Target: protein adenylyltransferase (the sequence may be a single domain of it)

Target sequence: MIYTIEEIKRIAIPIVSEYGIARLGIFGSYARGEANEGSDLDFIMDTDGLIGMIQYCAIIRRLEEEFGCHVDIITTGCSDREFLSRIQNEEVLIYER

Starting nanobody: QVQLVESGGGLVQAGDSLTLSCAASGRTDIIKAMGWFRQHPGKEREFVASISWVIDRTYYADSVKGRFTISRDDVKNMVYLQMNSLKPEDTAVYYCAAALRARPSTDEDFYRYWGQGTQVTVSS

Every structure described here is a computed model, and whether a mutation improved, harmed or preserved binding was likewise judged by computation, not by experiment.

## W53L and R112K

The first mutant changed W53 in CDR2 to L and R112 in CDR3 to K, and together the mutations were predicted to strengthen binding. Residue numbers simply count along each chain. The starting nanobody had no reliable modelled pose, so there were no earlier contacts to compare. In the mutant, neither L53 nor K112 held a lasting contact with the target, so any benefit was probably indirect, and the contacts don't say which mutation mattered. This mutant became the incumbent, the design that later mutants were built on and compared with.

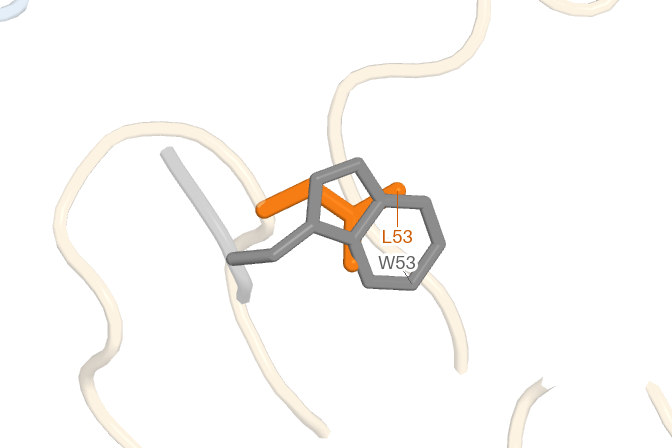
W53L in CDR2, with the old side chain in gray and the new one in orange; target residues are drawn in blue in these close-ups, but none lies near enough to appear here. Throughout, dashed lines are the polar contacts of just the one model drawn; the discussion ignores those that don't recur across predictions.

## I55H and R101N

I55H in CDR2 was paired with R101N in CDR3, and the mutant was predicted to be strongly deleterious. In the incumbent, I55 packed against the target's E7 and I11, while R101 lay against E65 and E66. The mutant had no dependable pose, so its new contacts can't be read. Polar H55 probably suited the hydrophobic side chain of I11 less well than I55 did, but the R101N mutation may also have contributed. The incumbent stayed.

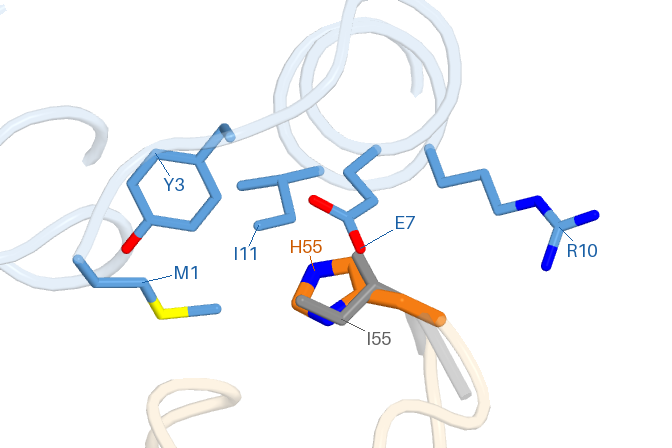
I55H laid onto the earlier design's pose, with target residues M1, Y3, E7, R10 and I11.

## R57K and L100N

With R57K in CDR2 and L100N in CDR3, the mutant was expected to have reduced affinity, though it kept a modelled pose. K57 preserved everything R57 had done: packing on the target's M1, a side-chain H-bond to the backbone of I2 and a salt bridge with E7. That fits the positive charge the two residues share. Position 100 only grazed E66 before and after. The visible loss was elsewhere, where the binder's R103 gave up its H-bond to the backbone of E66. The contacts don't show which mutation caused that, and the incumbent was kept.

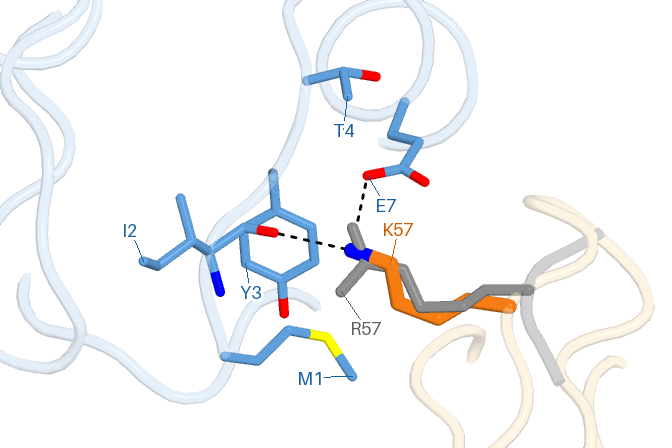
R57K in CDR2, with target residues M1, I2, Y3, T4 and E7.

## K32Y and P104M

K32Y in CDR1 and P104M in CDR3 together gave a large predicted loss. K32 had formed a salt bridge with the target's E66, and P104 had packed on M1. Once both were replaced, the model found no trustworthy placement. Y32 carries no positive charge to pair with E66, which may be part of the reason. M104 was still hydrophobic, but its effect can't be separated from that of K32Y. The incumbent was unchanged.

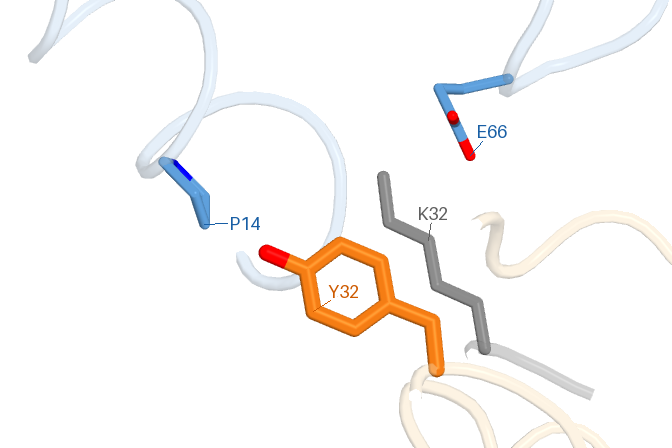
K32Y in CDR1, with target residues P14 and E66.

## I55N and Y59S

This mutant carried two CDR2 mutations, I55N and Y59S, and was predicted to bind far more weakly. I55 had packed on the target's E7 and I11, whereas Y59 had made only a slight contact with M1. No reliable pose remained for the mutant. N55 is polar and was probably a poor replacement for a hydrophobic residue beside I11. Y59S also removed an aromatic ring near M1, so the blame can't be assigned to one mutation. The incumbent carried forward.

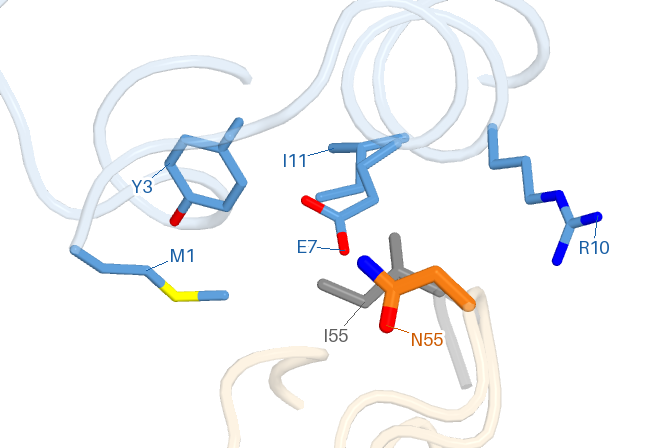
I55N laid onto the earlier design's pose, with target residues M1, Y3, E7, R10 and I11.

## L53W and A99G

L53W restored the starting residue in CDR2, and A99G was added in CDR3; the pair was predicted to be severely deleterious. Neither L53 nor A99 had held a steady contact with the target, so the interface offers no direct explanation. The mutant's pose was lost. W is much bulkier than L, and G makes a backbone more flexible than A does, so either mutation might have disturbed the loops indirectly. The incumbent kept L53 and A99.

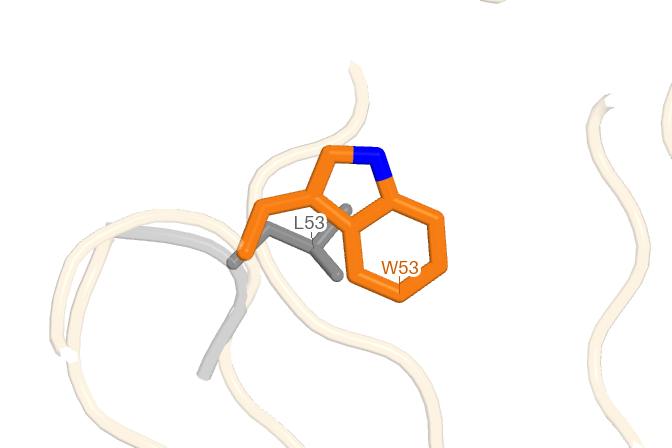
L53W in CDR2, with no target residue close enough to be drawn.

## I55K and R103Y

I55K in CDR2 and R103Y in CDR3 were expected to reduce affinity sharply. The incumbent's I55 packed on the target's E7 and I11. Its R103 side chain H-bonded to the backbone of E65 and E66 and also packed on F67. The mutant left no confident placement in which to look for substitutes. A charged K55 was probably a poor match for I11, even with acidic E7 nearby, but the loss of R103 could matter just as much. The incumbent remained in place.

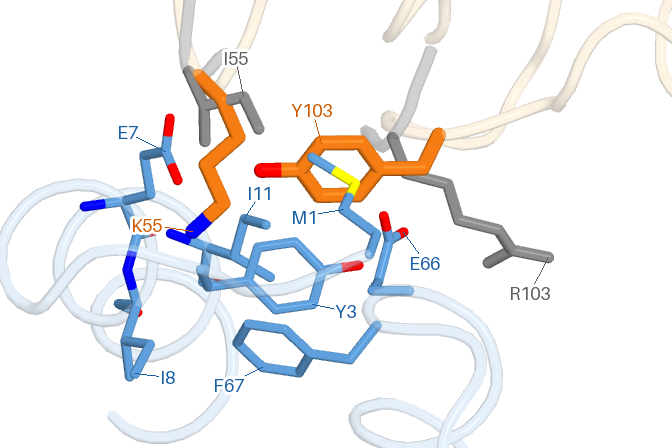
I55K and R103Y laid onto the earlier design's pose, with target residues M1, Y3, E7, I8, I11, E66 and F67.

## K32Q and L100A

K32Q in CDR1 was joined by L100A in CDR3, and a large drop in binding was predicted. K32 had supplied a salt bridge to the target's E66, while L100 had only skimmed that same residue. The model could not place the mutant with confidence. Q32 is polar but uncharged, so it could not have kept the salt bridge, a plausible though unproven cause. The incumbent was retained.

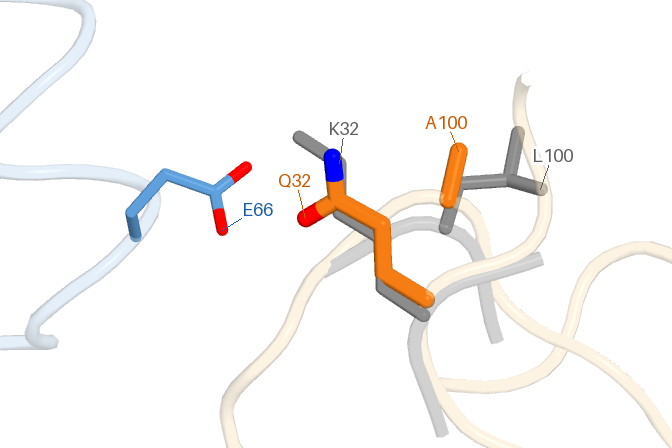
K32Q and L100A, with target residue E66.

## I55L and A102S

The mutant with I55L in CDR2 and A102S in CDR3 was predicted to bind more weakly, but it kept its pose. L55 still packed on the target's E7 and I11 and also reached Y3. S102 kept A102's packing on I11 and its backbone H-bond to E66, and its side chain added another H-bond to E66. The only recorded loss was R101's packing on E66. Since both mutated positions kept or gained contacts, the contacts don't properly explain the result. The incumbent stayed as it was.

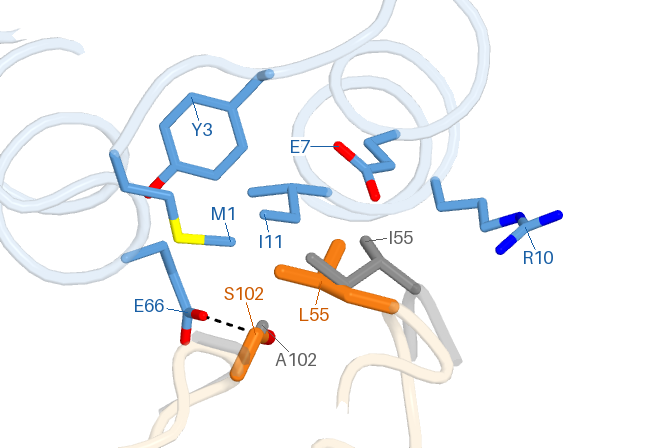
I55L and A102S, with target residues M1, Y3, E7, R10, I11 and E66.

## A102S and Y111F

A102S returned, this time with Y111F, also in CDR3, and the mutant was predicted to be highly deleterious. A102 had packed on the target's I11 and H-bonded through its backbone to E66; Y111 had no stable target contact. This time the pose disappeared. S102 had kept A102's contacts when it was paired with I55L, so its presence alone doesn't account for the collapse. Y111F removed a hydroxyl group, which may have had an indirect role. The incumbent was not replaced.

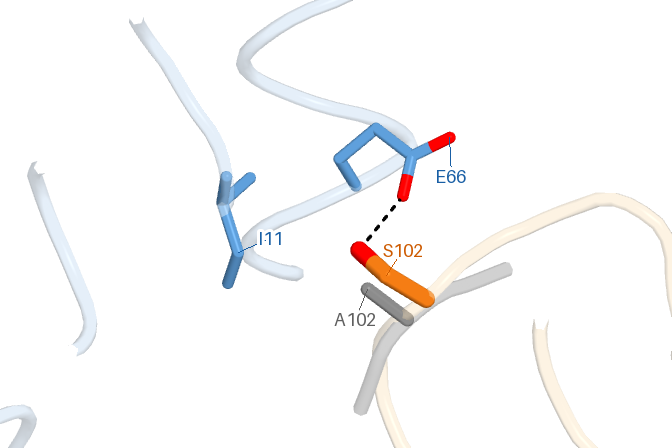
A102S in CDR3, with target residues I11 and E66.

## I55D and R57F

Both mutations, I55D and R57F, fell in CDR2, and binding was predicted to weaken greatly. I55 had packed on the target's E7 and I11. R57 had packed on M1, H-bonded through its side chain to the backbone of I2 and formed a salt bridge with E7. No credible pose survived. D55 would bring negative charge near E7 just as F57 took positive charge away, so the mutant was probably mismatched to that acidic residue. The two effects can't be separated, and the incumbent held.

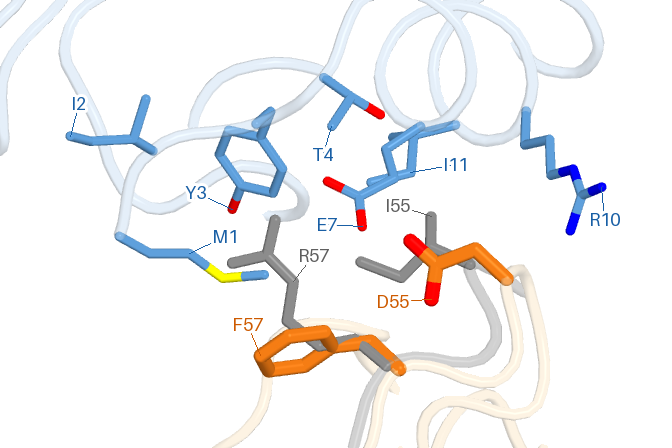
I55D and R57F laid onto the earlier design's pose, with target residues M1, I2, Y3, T4, E7, R10 and I11.

## A102N and R103S

A102N and R103S, neighbors in CDR3, produced a predicted loss with the pose still intact. N102 kept the packing on the target's I11 and the backbone H-bond to E66, and its side chain added an H-bond to the backbone of E66. S103 held no steady contact, whereas R103 had H-bonded to the backbone of E65 and E66 and packed on F67. S is probably too short to replace that reach. Elsewhere, Y59 gained packing on M1 and R101 lost its packing on E66. The incumbent continued unchanged.

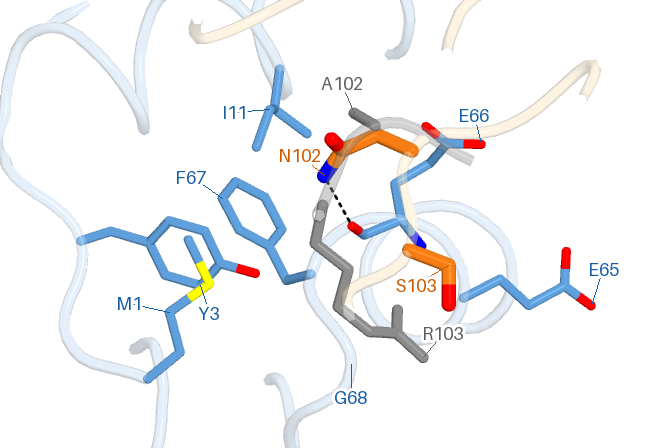
A102N and R103S, with target residues M1, Y3, I11, E65, E66, F67 and G68.

## K32R and I55V

K32R in CDR1 and I55V in CDR2 were both conservative mutations, yet together they were predicted to be strongly deleterious. K32 had formed a salt bridge with the target's E66, and I55 had packed on E7 and I11. The mutant had no reliable pose. R32 kept the positive charge and V55 stayed hydrophobic, so neither property alone explains the result. V55 is smaller than I55 and may have filled the site less well. The incumbent was kept.

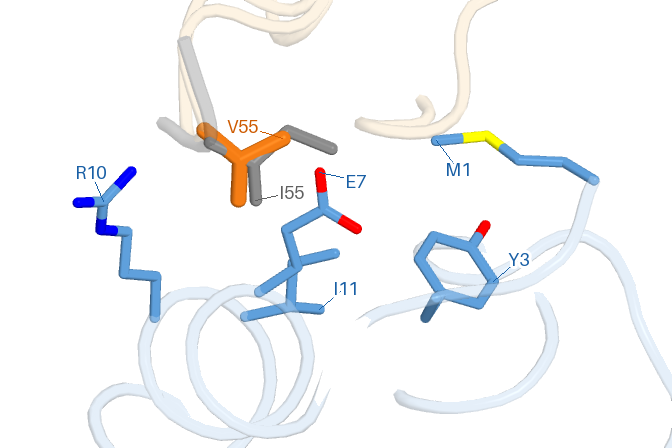
I55V in CDR2, with target residues M1, Y3, E7, R10 and I11.

## R101L and P104L

Two CDR3 residues, R101 and P104, were both changed to L, and the mutant was expected to have enhanced affinity. L101 still packed on the target's E65 and E66, and L104 still packed on M1. R103 lost its side-chain H-bond to the backbone of E66, which makes the contact list a poor explanation for the gain. It does suggest that position 101 didn't need a positive charge to pack beside the two glutamates. Credit belongs to the pair, which became the new incumbent.

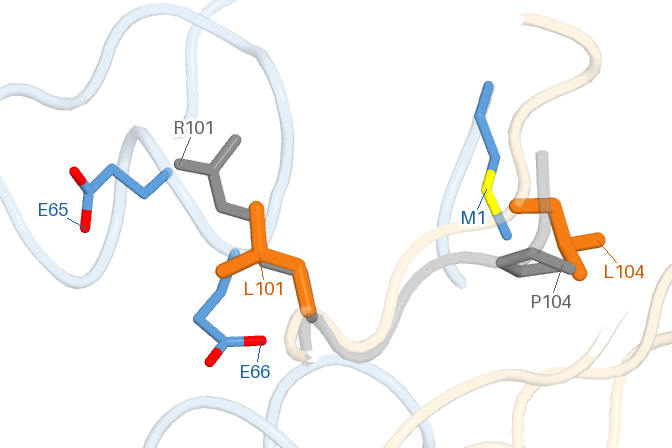
R101L and P104L, with target residues M1, E65 and E66.

## A102L and R103H

A102L and R103H were then tried together in CDR3, with a severe predicted loss. In the new incumbent, A102 packed on the target's I11 and H-bonded through its backbone to E66, while the R103 side chain H-bonded to the backbone of E65 and packed on G68. The mutant had no clear binding pose. L102 is much larger than A102 and may not have fitted, though R103H could also have been responsible. The incumbent stood.

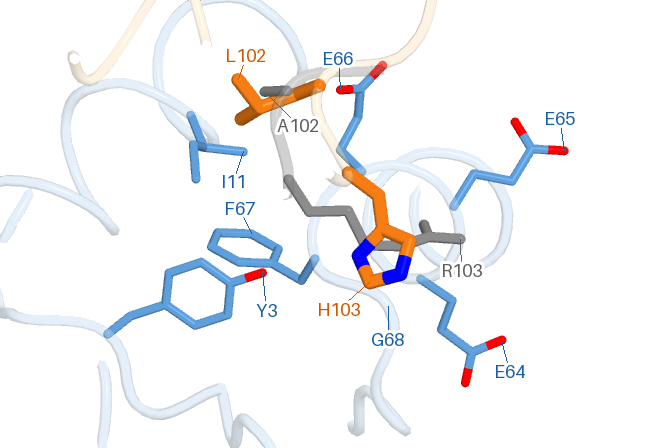
A102L and R103H, with target residues Y3, I11, E64, E65, E66, F67 and G68.

## L101Y and A102I

L101Y and A102I put two larger side chains next to each other in CDR3, and the mutant was predicted to bind much more weakly. L101 had packed on the target's E65 and E66; A102 had packed on I11 and H-bonded through its backbone to E66. Neither set of contacts could be traced in the mutant, which lacked a dependable pose. The bulk of I102 may have been a problem, but this mutant alone can't clear or convict Y101. The incumbent was left alone.

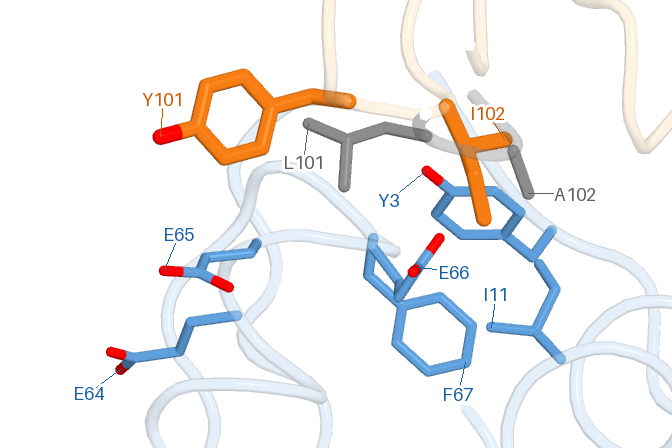
L101Y and A102I, with target residues Y3, I11, E64, E65, E66 and F67.

## L101Y and T106P

L101Y was tried again, now with T106P in CDR3, and the result was a predicted gain. Y101 kept L101's packing on the target's E65 and E66, while position 106 had no steady target contact before or after. Elsewhere, K32 gained packing on E66, and R103 gained a backbone-to-backbone H-bond with E66. Those additions may help explain the improvement, but they don't divide the credit between the mutations. Y101 was evidently tolerated when A102 was left intact, which makes A102I the likelier problem in the previous mutant. This design became the incumbent.

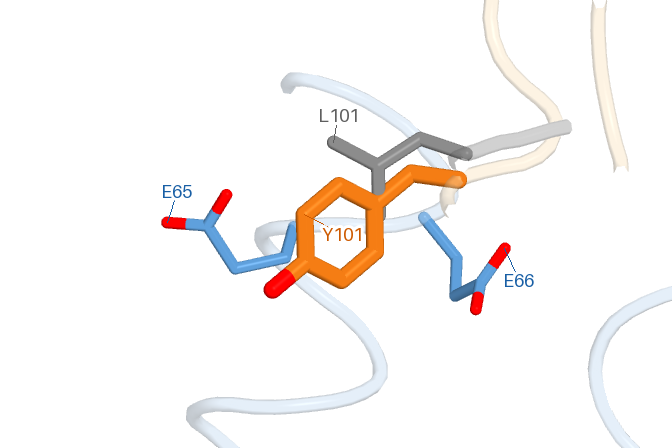
L101Y in CDR3, with target residues E65 and E66.

## I55L and D107R

I55L in CDR2 came back alongside D107R in CDR3, and a large loss of binding was predicted. L55 kept I55's packing on the target's Y3, E7 and I11, and position 107 had no steady contact in either design. The losses lay elsewhere: K32 no longer packed on E66, nor V54 on R10 and I11. R103 gained a side-chain H-bond to the backbone of E66, evidently without making up the difference. D107R reversed a charge, which may have acted indirectly. The incumbent was preserved.

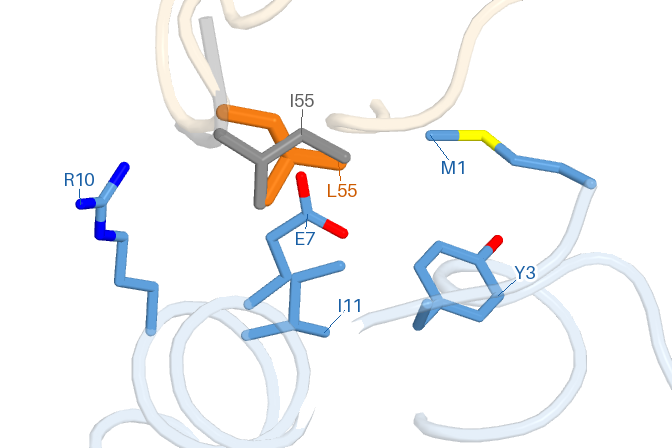
I55L in CDR2, with target residues M1, Y3, E7, R10 and I11.

## I55V and D56L

I55V was tested again, with its CDR2 neighbor changed by D56L, and the mutant was predicted to be severely deleterious. I55 had packed on the target's Y3, E7 and I11, and D56 had come only marginally close to R10. The mutant's pose could not be trusted. V55 was again smaller than I55, while L56 gave up a negative charge near basic R10; either could have contributed. The incumbent remained the best design.

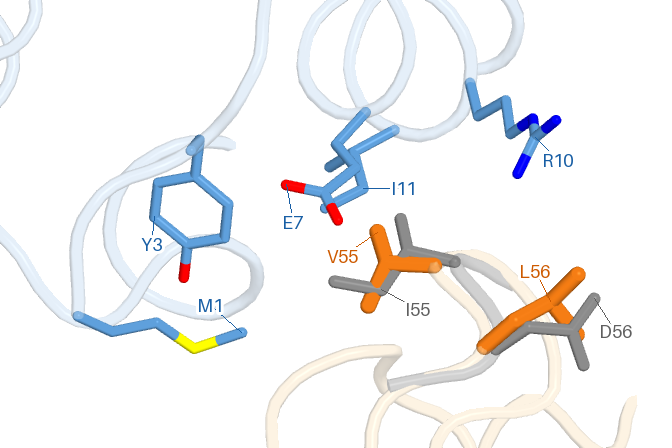
I55V and D56L, with target residues M1, Y3, E7, R10 and I11.

## The best design

The best design was the mutant that introduced L101Y and T106P. Relative to the starting nanobody it carried W53L, R101Y, P104L, T106P and R112K, and it was predicted to bind far better.

Final sequence: QVQLVESGGGLVQAGDSLTLSCAASGRTDIIKAMGWFRQHPGKEREFVASISLVIDRTYYADSVKGRFTISRDDVKNMVYLQMNSLKPEDTAVYYCAAALYARLSPDEDFYKYWGQGTQVTVSS

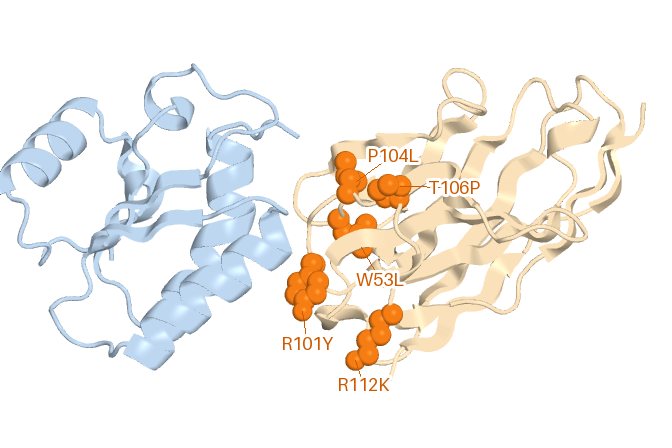
The whole final complex, with the target in pale blue, the binder in pale orange and the side chains that differ from the start shown as orange spheres.

## What this target wants from a binder

The predictions favored a binder that combines hydrophobic packing with positive charge around the target's N-terminal residues, its E7 to I11 helix and the E65 to G68 stretch.

At position 55, they favored I, which packed on Y3, E7 and I11. Polar, charged and smaller replacements all accompanied large losses. L kept the packing but was never part of a predicted gain. Beside it, V54 packed on R10 and I11.

Positive charge was favored at 32, facing E66, and at 57, facing E7. Charge may not be enough: K57 kept R57's contacts in a weaker mutant, and K32R failed alongside I55V. R103 reached the backbone of E65 and packed on F67 and G68; every mutant that replaced it was predicted to be worse, always with a second mutation present.

Small A was favored at 102, where it packed on I11 and H-bonded through its backbone to E66. L and I accompanied severe losses, and even S and N, which could keep those contacts, brought no gain. Position 101 favored Y against E65 and E66, and 104 favored L against M1, though both were supported only as parts of pairs.

The predictions advise against polar or charged residues at 55, bulk at 102 and loss of the positive charges at 32 and 103. They also urge care away from the interface, since mutants altered at 53, 99, 107 or 111 lost predicted binding although those residues held no steady target contact.